Engineer: The target is the 16S rRNA (guanine(527)-N(7))-methyltransferase RsmG from Bacillota.

Target sequence: MTTSIFAFEFYFDFNQPISICDVGAGAGFPSIPLKIMFPQLKVTIVDSLNKRIQFLNHLASELQLQDVSFIHDRAETFGKGVYRESYDVVTARAVARLSVLSELCLPLVKKGGQFVALKSSKGEEELEEAKFAISVLGGNVTETHTFELPEDAGERQMFIIDKKRQTPKKYPRKPGTPNKTPLLEK

Starting minibinder sequence: MRRKRRRERRRKRIEEFLEVFEELIEAVKRIEKSFVKDPTEYVLYEEFYDELKEMMEIIILLRRR

A model of the two together, with the target as the first chain:
């Protein structure tokens, strides 16, 4: 996680008003620490749990953050809405397979932007498994980063996926479908 | 020379993130005092503190290097 924050700044100039959408951010990590660190960022968090959105709104108010948006929605529904293909960077670190995360996230990335996936294990297997989905969704993997955390805390991986083409309109599929039947090569 | 400058920038960045995490802790403590009346809200604060603790431990370990 935290090592991935440093890798983020190698690829993105966070002193620019880059628009970032964080899908399923949980307690707001890493996007809230990044926002505090780089006030120019425009951060949107999408989460299906209303109580978590309420917490994030309280947190942002207490911290007096500007240019943050907390959206109570399913990623599948949000990716079909008015913000489809509108973000410079979309990030996710949920436990779902990379193919599933790609379907939730790539529809939100503008052409020429990036999807950044944060994984905690087995990244090369997940990447190979996800190549079909990534290609279908309009993406191309351009960077893979592996980090060993100190003191047996484990391995972390970050994938950078360029949005090369528009995502077909049928994606993302209805809520729940991406997780139930991931886009895998047959 | 470049290695020394890169290490110095990394150390400075680490200290900046630790200050950010301290600010986050204090903000959440104030929110928790004001709003924790519901058991489901307590679970969200525990989730936040667990995530923050893990991040701080990792950053502190990276600082030693």
């Amino acid at each position: 996680m935290t090592t991935s924050i440093f890798a983020f700044e190698f690829y993105f100039d966070f002193n620019q008003p880059i628009s970032i959408c964080d899908v399923g951010a949980g307690a707001g990590f890493p996007s809230i620490p990044l926002k505090i660190m780089f006030p120019q960022l425009k951060v949107t968090i999408v989460d299906s749990l209303n109580k978590r959105i309420q917490f994030l709104n309280h947190l942002a108010s207490e911290l007096q953050l500007q240019d943050v948006s907390f959206i109570h929605d399913r990623a599948e529904t949000f990716g079909k809405g008015v913000y489809r293909e509108s973000y410079d960077v979309v990030t996710a670190r949920a436990v779902a397979r990379l193919s599933v995360l790609s379907e939730l996230c790539l529809p939100l990335v503008k052409k020429g932007g990036q999807f950044v996936a944060l994984k905690s294990s087995k990244g090369e297997e997940e990447l190979e498994e996800a190549k079909f989905a990534i290609s279908v969704l309009g993406g191309n993997v351009t960077e893979t980063h592996t980090f060993e955390l100190p003191e047996d805390a484990g391995e972390r991986q970050m994938f950078i996926i360029d949005k090369k083409r528009q995502t077909p309109k049928k994606y993302p599929r209805k809520p729940g479908t991406p997780n139930k039947t991931p886009l895998l090569e047959k | 020379m470049r290695r020394k400058r890169r290490r110095e920038r990394r150390r400075k960045r680490i200290e900046e993130f630790l200050e950010v995490f301290e600010e986050l802790i204090e903000a959440v403590k104030r929110i928790e005092k004001s709003f924790v009346k519901d058991p489901t809200e307590y679970v969200l604060y525990e989730e936040f503190y667990d995530e923050l603790k893990e991040m701080m431990e990792i950053i502190i370990l990276l600082r030693r290097r």

Analyst: All structures and binding outcomes here are computed predictions, with nothing measured in an experiment.

Engineer: The first candidate is F48L, in the binder's second helix, where the phenylalanine rests against target A27, F29 and F55. In the computational model, does it tighten or loosen the complex?

Analyst: Neither; the modelled complex is about as tight, so the starting design remains the parent sequence. Leucine keeps target A27 and F55 but loses F29. A smaller hydrophobic side chain apparently covers enough of this patch.

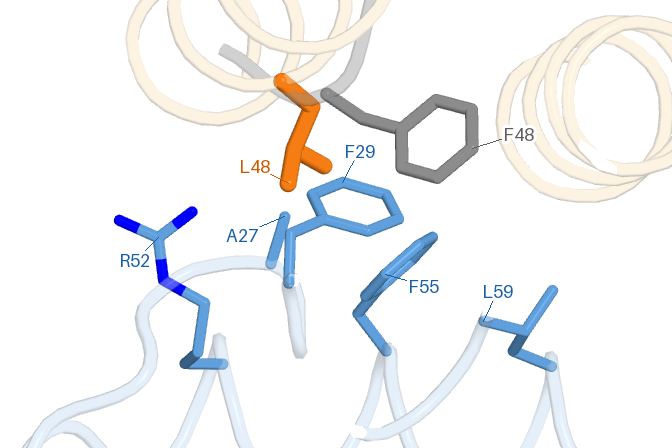
Binder change F48L, with the old side chain in gray, the new one in orange, and target A27, F29, R52, F55 and L59 in blue. Here and below, any dashes link polar atoms that lie close in one sampled model; the text follows the consensus of the predictions, so the two can differ.

Engineer: E47M replaces a second-helix glutamate that forms a salt bridge with target R52. Does this candidate show enhanced predicted affinity over the parent sequence?

Analyst: No, it is comparable, and the change is left out. Methionine finds no steady contact with the target. The lost bridge seems to contribute little, as is common when water competes for the charges.

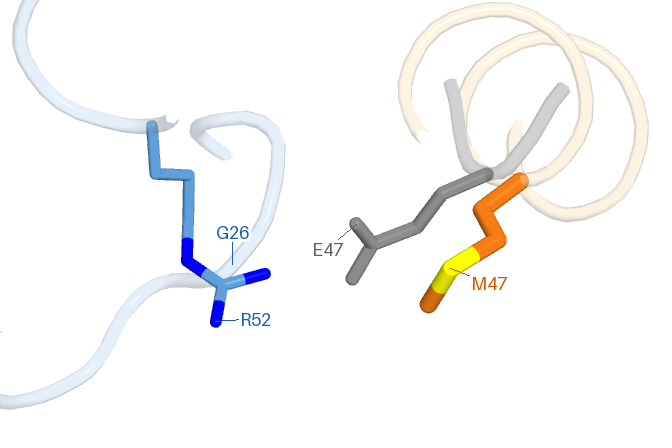
Binder change E47M beside target G26 and R52.

Engineer: In the first helix, binder R30 lies against target E62 and pairs with its charge. What's the predicted binding verdict on R30A?

Analyst: Indifferent: no real change, so R30 stays. Alanine still touches target E62 without the salt bridge, while binder T40 gains a hydrogen bond to target K51. The bridge may be dispensable, or the new bond may offset its loss.

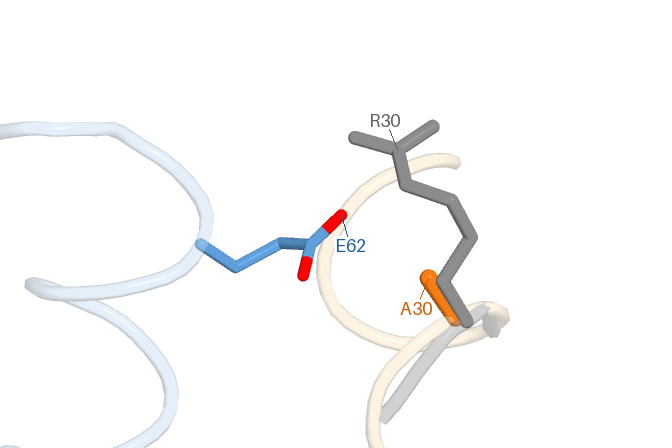
Binder change R30A beside target E62.

Engineer: Binder E16, also in the first helix, sits against target M37. Is E16W a neutral change as far as predicted binding goes?

Analyst: No, it's detrimental, and the parent sequence stands. Tryptophan reaches target F38 as well as M37, but binder R13 loses F38. Farther away, binder L61 and L62 lose target E151 and P150, respectively. The large ring may disturb how the binder sits, though the loss of glutamate could also matter.

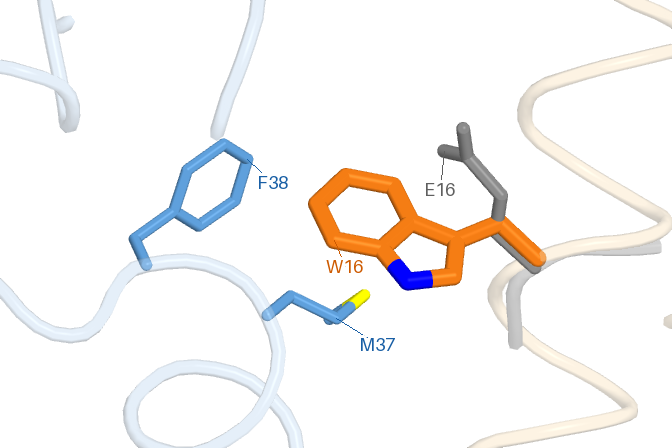
Binder change E16W beside target M37 and F38.

Engineer: Binder T40, near the start of the second helix, only grazes target K51. Describe how the T40E candidate is predicted to bind compared with the parent sequence.

Analyst: It binds more tightly in the model, so T40E enters the parent sequence. Glutamate also only brushes target K51, so the contacts don't explain the gain. Attraction to the lysine over a distance is plausible, and a negative charge near a helix's amino end can stabilize the helix.

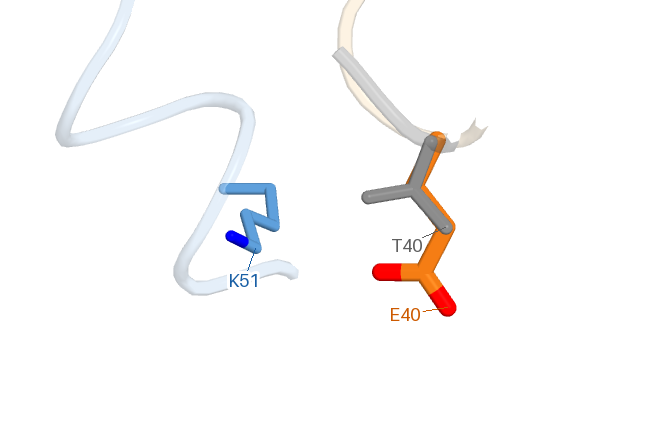
Binder change T40E beside target K51.

Engineer: Binder L52, midway along the second helix, leans on target F29. With L52Q, is the binder expected to become less sticky toward the target?

Analyst: Yes, less sticky in the prediction, so leucine stays. Glutamine still meets target F29, but binder L61 loses target P150 and E151. A polar amide is probably a poorer partner for the aromatic ring, since shielding it from water costs hydrogen bonds.

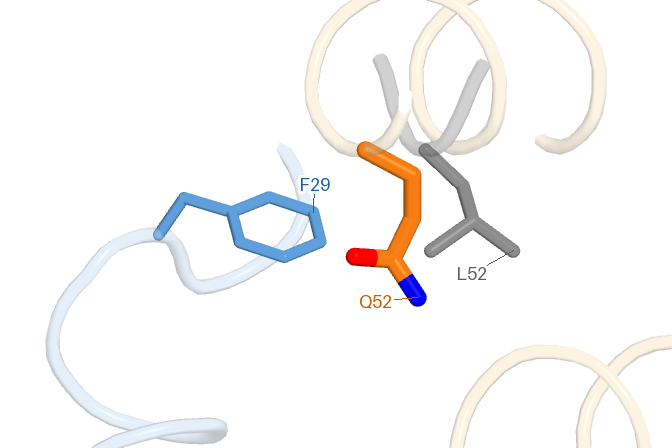
Binder change L52Q beside target F29.

Engineer: One turn along, binder M55 touches target I5 and F29. In the model, does M55F tighten or loosen the complex?

Analyst: Neither; computed binding is about the same, and methionine remains. The ring keeps those partners and adds target T2 and P33, while binder E51 gains a hydrogen bond to the backbone of target A27. However, binder L61 loses target E151 and binder L62 loses target P150, so gains and losses may cancel.

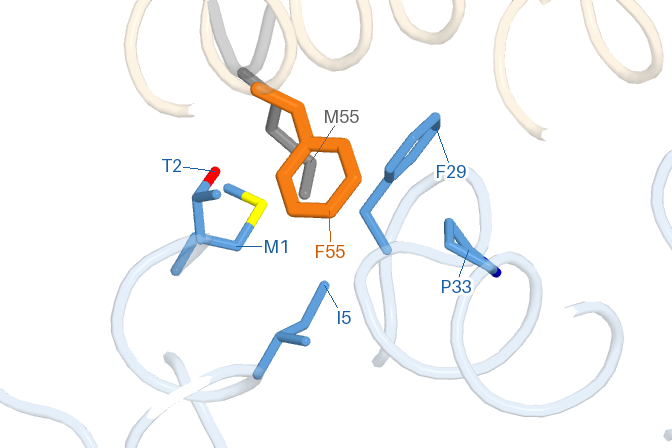
Binder change M55F among target M1, T2, I5, F29 and P33.

Engineer: Binder I58, late in the second helix, contacts target T2 and L149. Does I58Q enhance predicted affinity over the parent sequence?

Analyst: No, it is comparable, and the change is not kept. Glutamine retains target L149 and lets go of T2. This position seems more tolerant of a polar group than binder position 52, perhaps because the amide can still reach water.

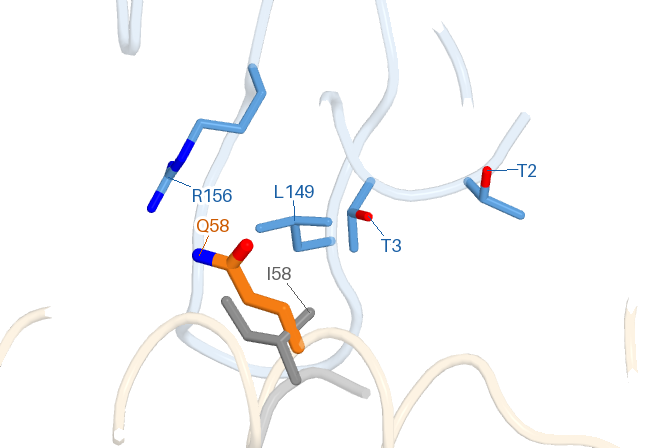
Binder change I58Q near target T2, T3, L149 and R156.

Engineer: R30K returns to the binder arginine that bridges to target E62. What's the verdict on modelled binding?

Analyst: Indifferent, so the parent sequence keeps arginine. Lysine preserves both the packing and the salt bridge with target E62. Since alanine is also tolerated, the position appears to depend little on a particular side chain.

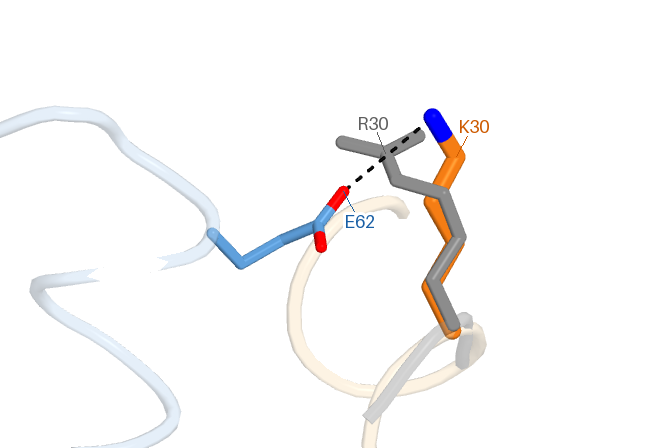
Binder change R30K beside target E62.

Engineer: Binder Y45, in the second helix, lies against target F55. Is Y45K neutral for predicted binding?

Analyst: No, it's detrimental, and tyrosine stays. Lysine makes no lasting target contact. Other contacts appear, including binder F35 with target F55 and a salt bridge from binder E40 to target K51, but they apparently cannot make up for the tyrosine ring's packing.

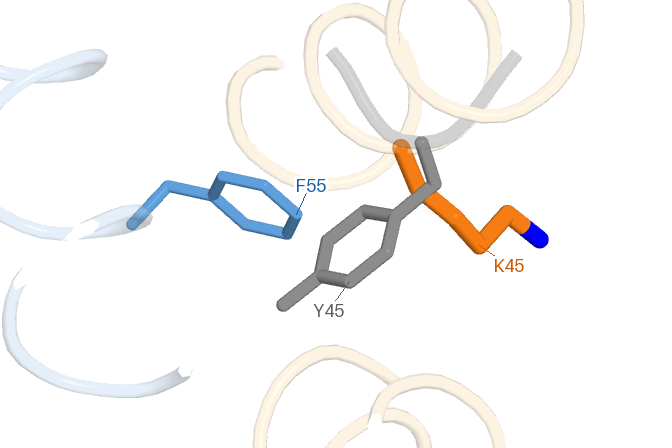
Binder change Y45K beside target F55.

Engineer: E16L puts leucine in place of the first-helix glutamate next to target M37. How is this candidate expected to bind compared with the parent sequence?

Analyst: More weakly in the model, so E16 remains. Leucine still touches target M37, and binder E54 gains a salt bridge with target R156, so the contacts offer no clear explanation. With both leucine and tryptophan faring worse, glutamate's charge may matter, perhaps by balancing the binder's nearby arginines and lysines.

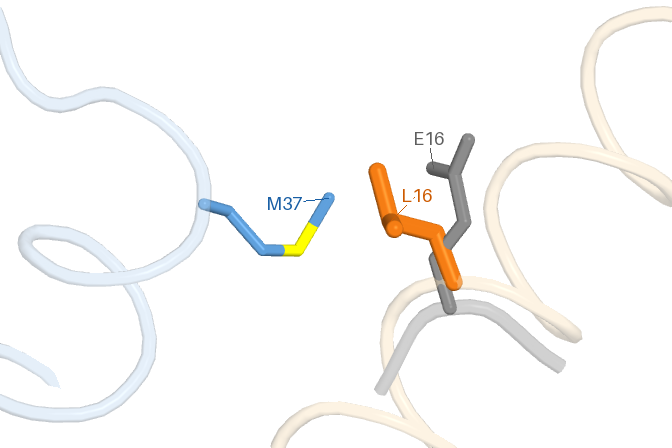
Binder change E16L beside target M37.

Engineer: Binder E41, early in the second helix, makes only glancing contact with target K51. With E41L, does the modelled binder become less sticky toward the target?

Analyst: No, it is predicted to become stickier, and E41L joins T40E in the parent sequence. Leucine nestles against target K51, Q54 and F55. Binder S34 also gains hydrogen bonding to target H58, while some packing earlier in the first helix is lost. The likely benefit is a nonpolar side chain covering the target's aromatic ring and the hydrocarbon portions of its lysine and glutamine.

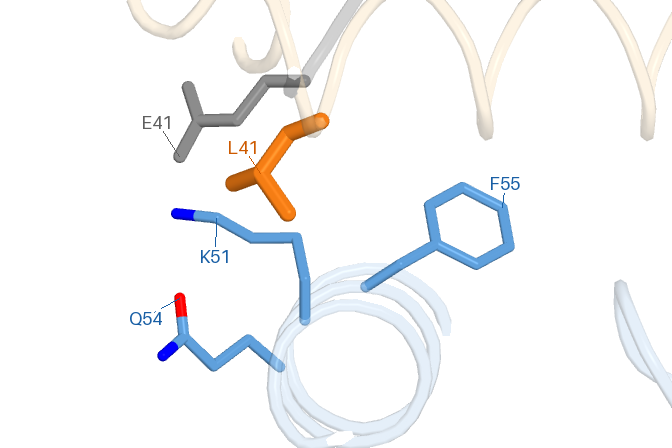
Binder change E41L among target K51, Q54 and F55.

Engineer: In the first helix, binder R13 touches target E9 and forms a salt bridge with it. Does R13G tighten or loosen the computed complex?

Analyst: Neither; predicted binding is essentially unchanged, and arginine is retained. Glycine has no stable contact with the target, which suggests that this salt bridge also adds little.

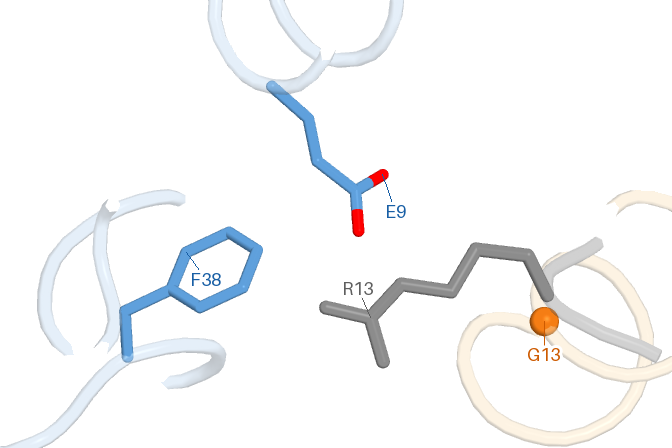
Binder change R13G near target E9 and F38.

Engineer: Binder L44, in the second helix, fits against target K51, R52 and F55. Does the L44V candidate show enhanced predicted affinity over the parent sequence?

Analyst: Yes, enhanced, and L44V is carried forward with T40E and E41L. Valine touches the same target residues. Binder E16, V20 and E23 now meet target M37, P33 and L63, respectively, while binder S34 loses its hydrogen bonding to target H58. The shorter side chain may let the helices settle more comfortably on the target, though its own contacts don't reveal the cause.

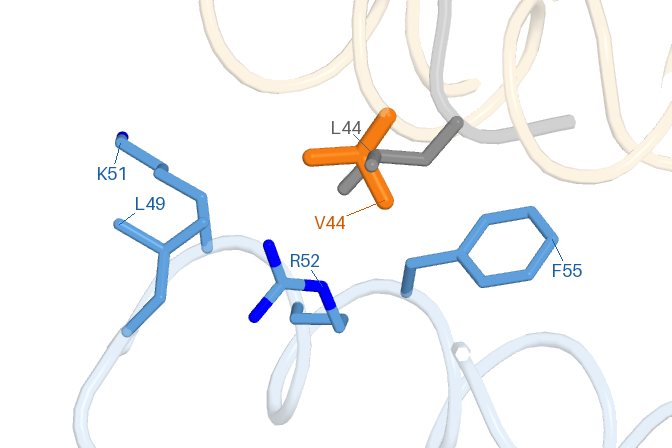
Binder change L44V among target L49, K51, R52 and F55.

Engineer: Near the end of the second helix, binder L61 rests on target loop residues P150 and E151. Is L61I neutral as far as computed binding goes?

Analyst: Yes, neutral, and the parent sequence keeps leucine. Isoleucine meets the same residues, so this loop seems indifferent to where the side chain branches.

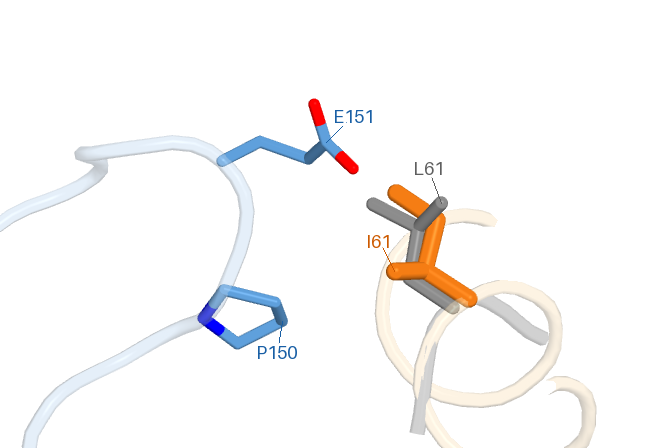
Binder change L61I beside target P150 and E151.

Engineer: Binder L24, in the first helix, sits among target I32, P33, I36 and L59. Describe how L24F is predicted to bind relative to the parent sequence.

Analyst: It binds more weakly in the model, so leucine stays. Phenylalanine keeps target I32 and I36 but trades P33 and L59 for L63. Binder E16, V20 and E23 lose target M37, P33 and L63, respectively, although other contacts form. The ring is probably too bulky for this hollow and shifts the helix.

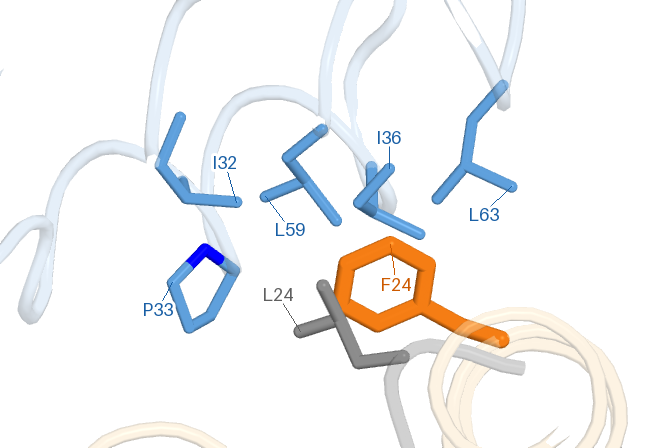
Binder change L24F among target I32, P33, I36, L59 and L63.

Engineer: Which design comes out best overall?

Analyst: The one carrying T40E, E41L and L44V. It is predicted to bind far better than the starting design, and its interface is modelled with confidence.

Final sequence: MRRKRRRERRRKRIEEFLEVFEELIEAVKRIEKSFVKDPELYVVYEEFYDELKEMMEIIILLRRR

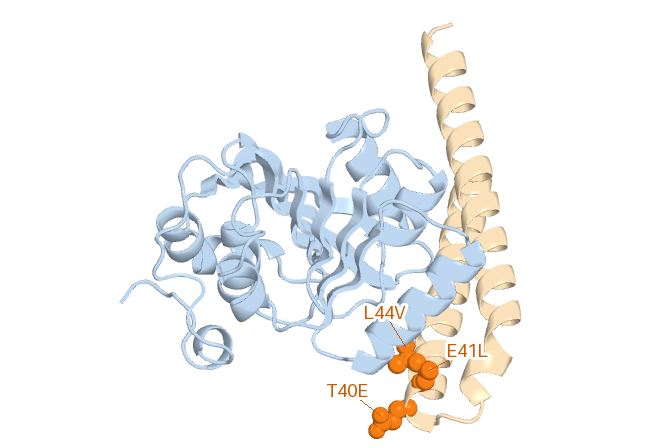
The whole final complex, with the target in pale blue, the binder in pale orange, and the side chains changed by T40E, E41L and L44V as orange spheres.

Engineer: What does this target want from a binder?

Analyst: The predictions favor a hydrophobic face spread over both binder helices. In the first, binder F17, V20, F21 and L24 cover the target surface that includes I5, P33, I36 and M37. In the second, binder Y45, F48, L52 and M55 cover the region around target F55 and F29. The evidence is clearest for leucine at binder positions 24 and 52 and tyrosine at 45. The roles of binder F17, V20 and F21 rest on modelled contacts alone.

The predicted gains cluster where the second helix begins, facing the target helix from K51 to F55. There the model favors glutamate at binder position 40, leucine at 41 and the compact valine at 44. It shows little preference among the side chains tried at binder positions 48, 55, 58 and 61, and the salt bridges from binder R13, R30 and E47 each appear dispensable when removed singly.

The predictions argue against a bulky ring at binder position 24, against lysine at 45 or glutamine at 52, where the binder meets the target's phenylalanines, and against replacing binder E16 with a hydrophobic residue such as leucine or tryptophan.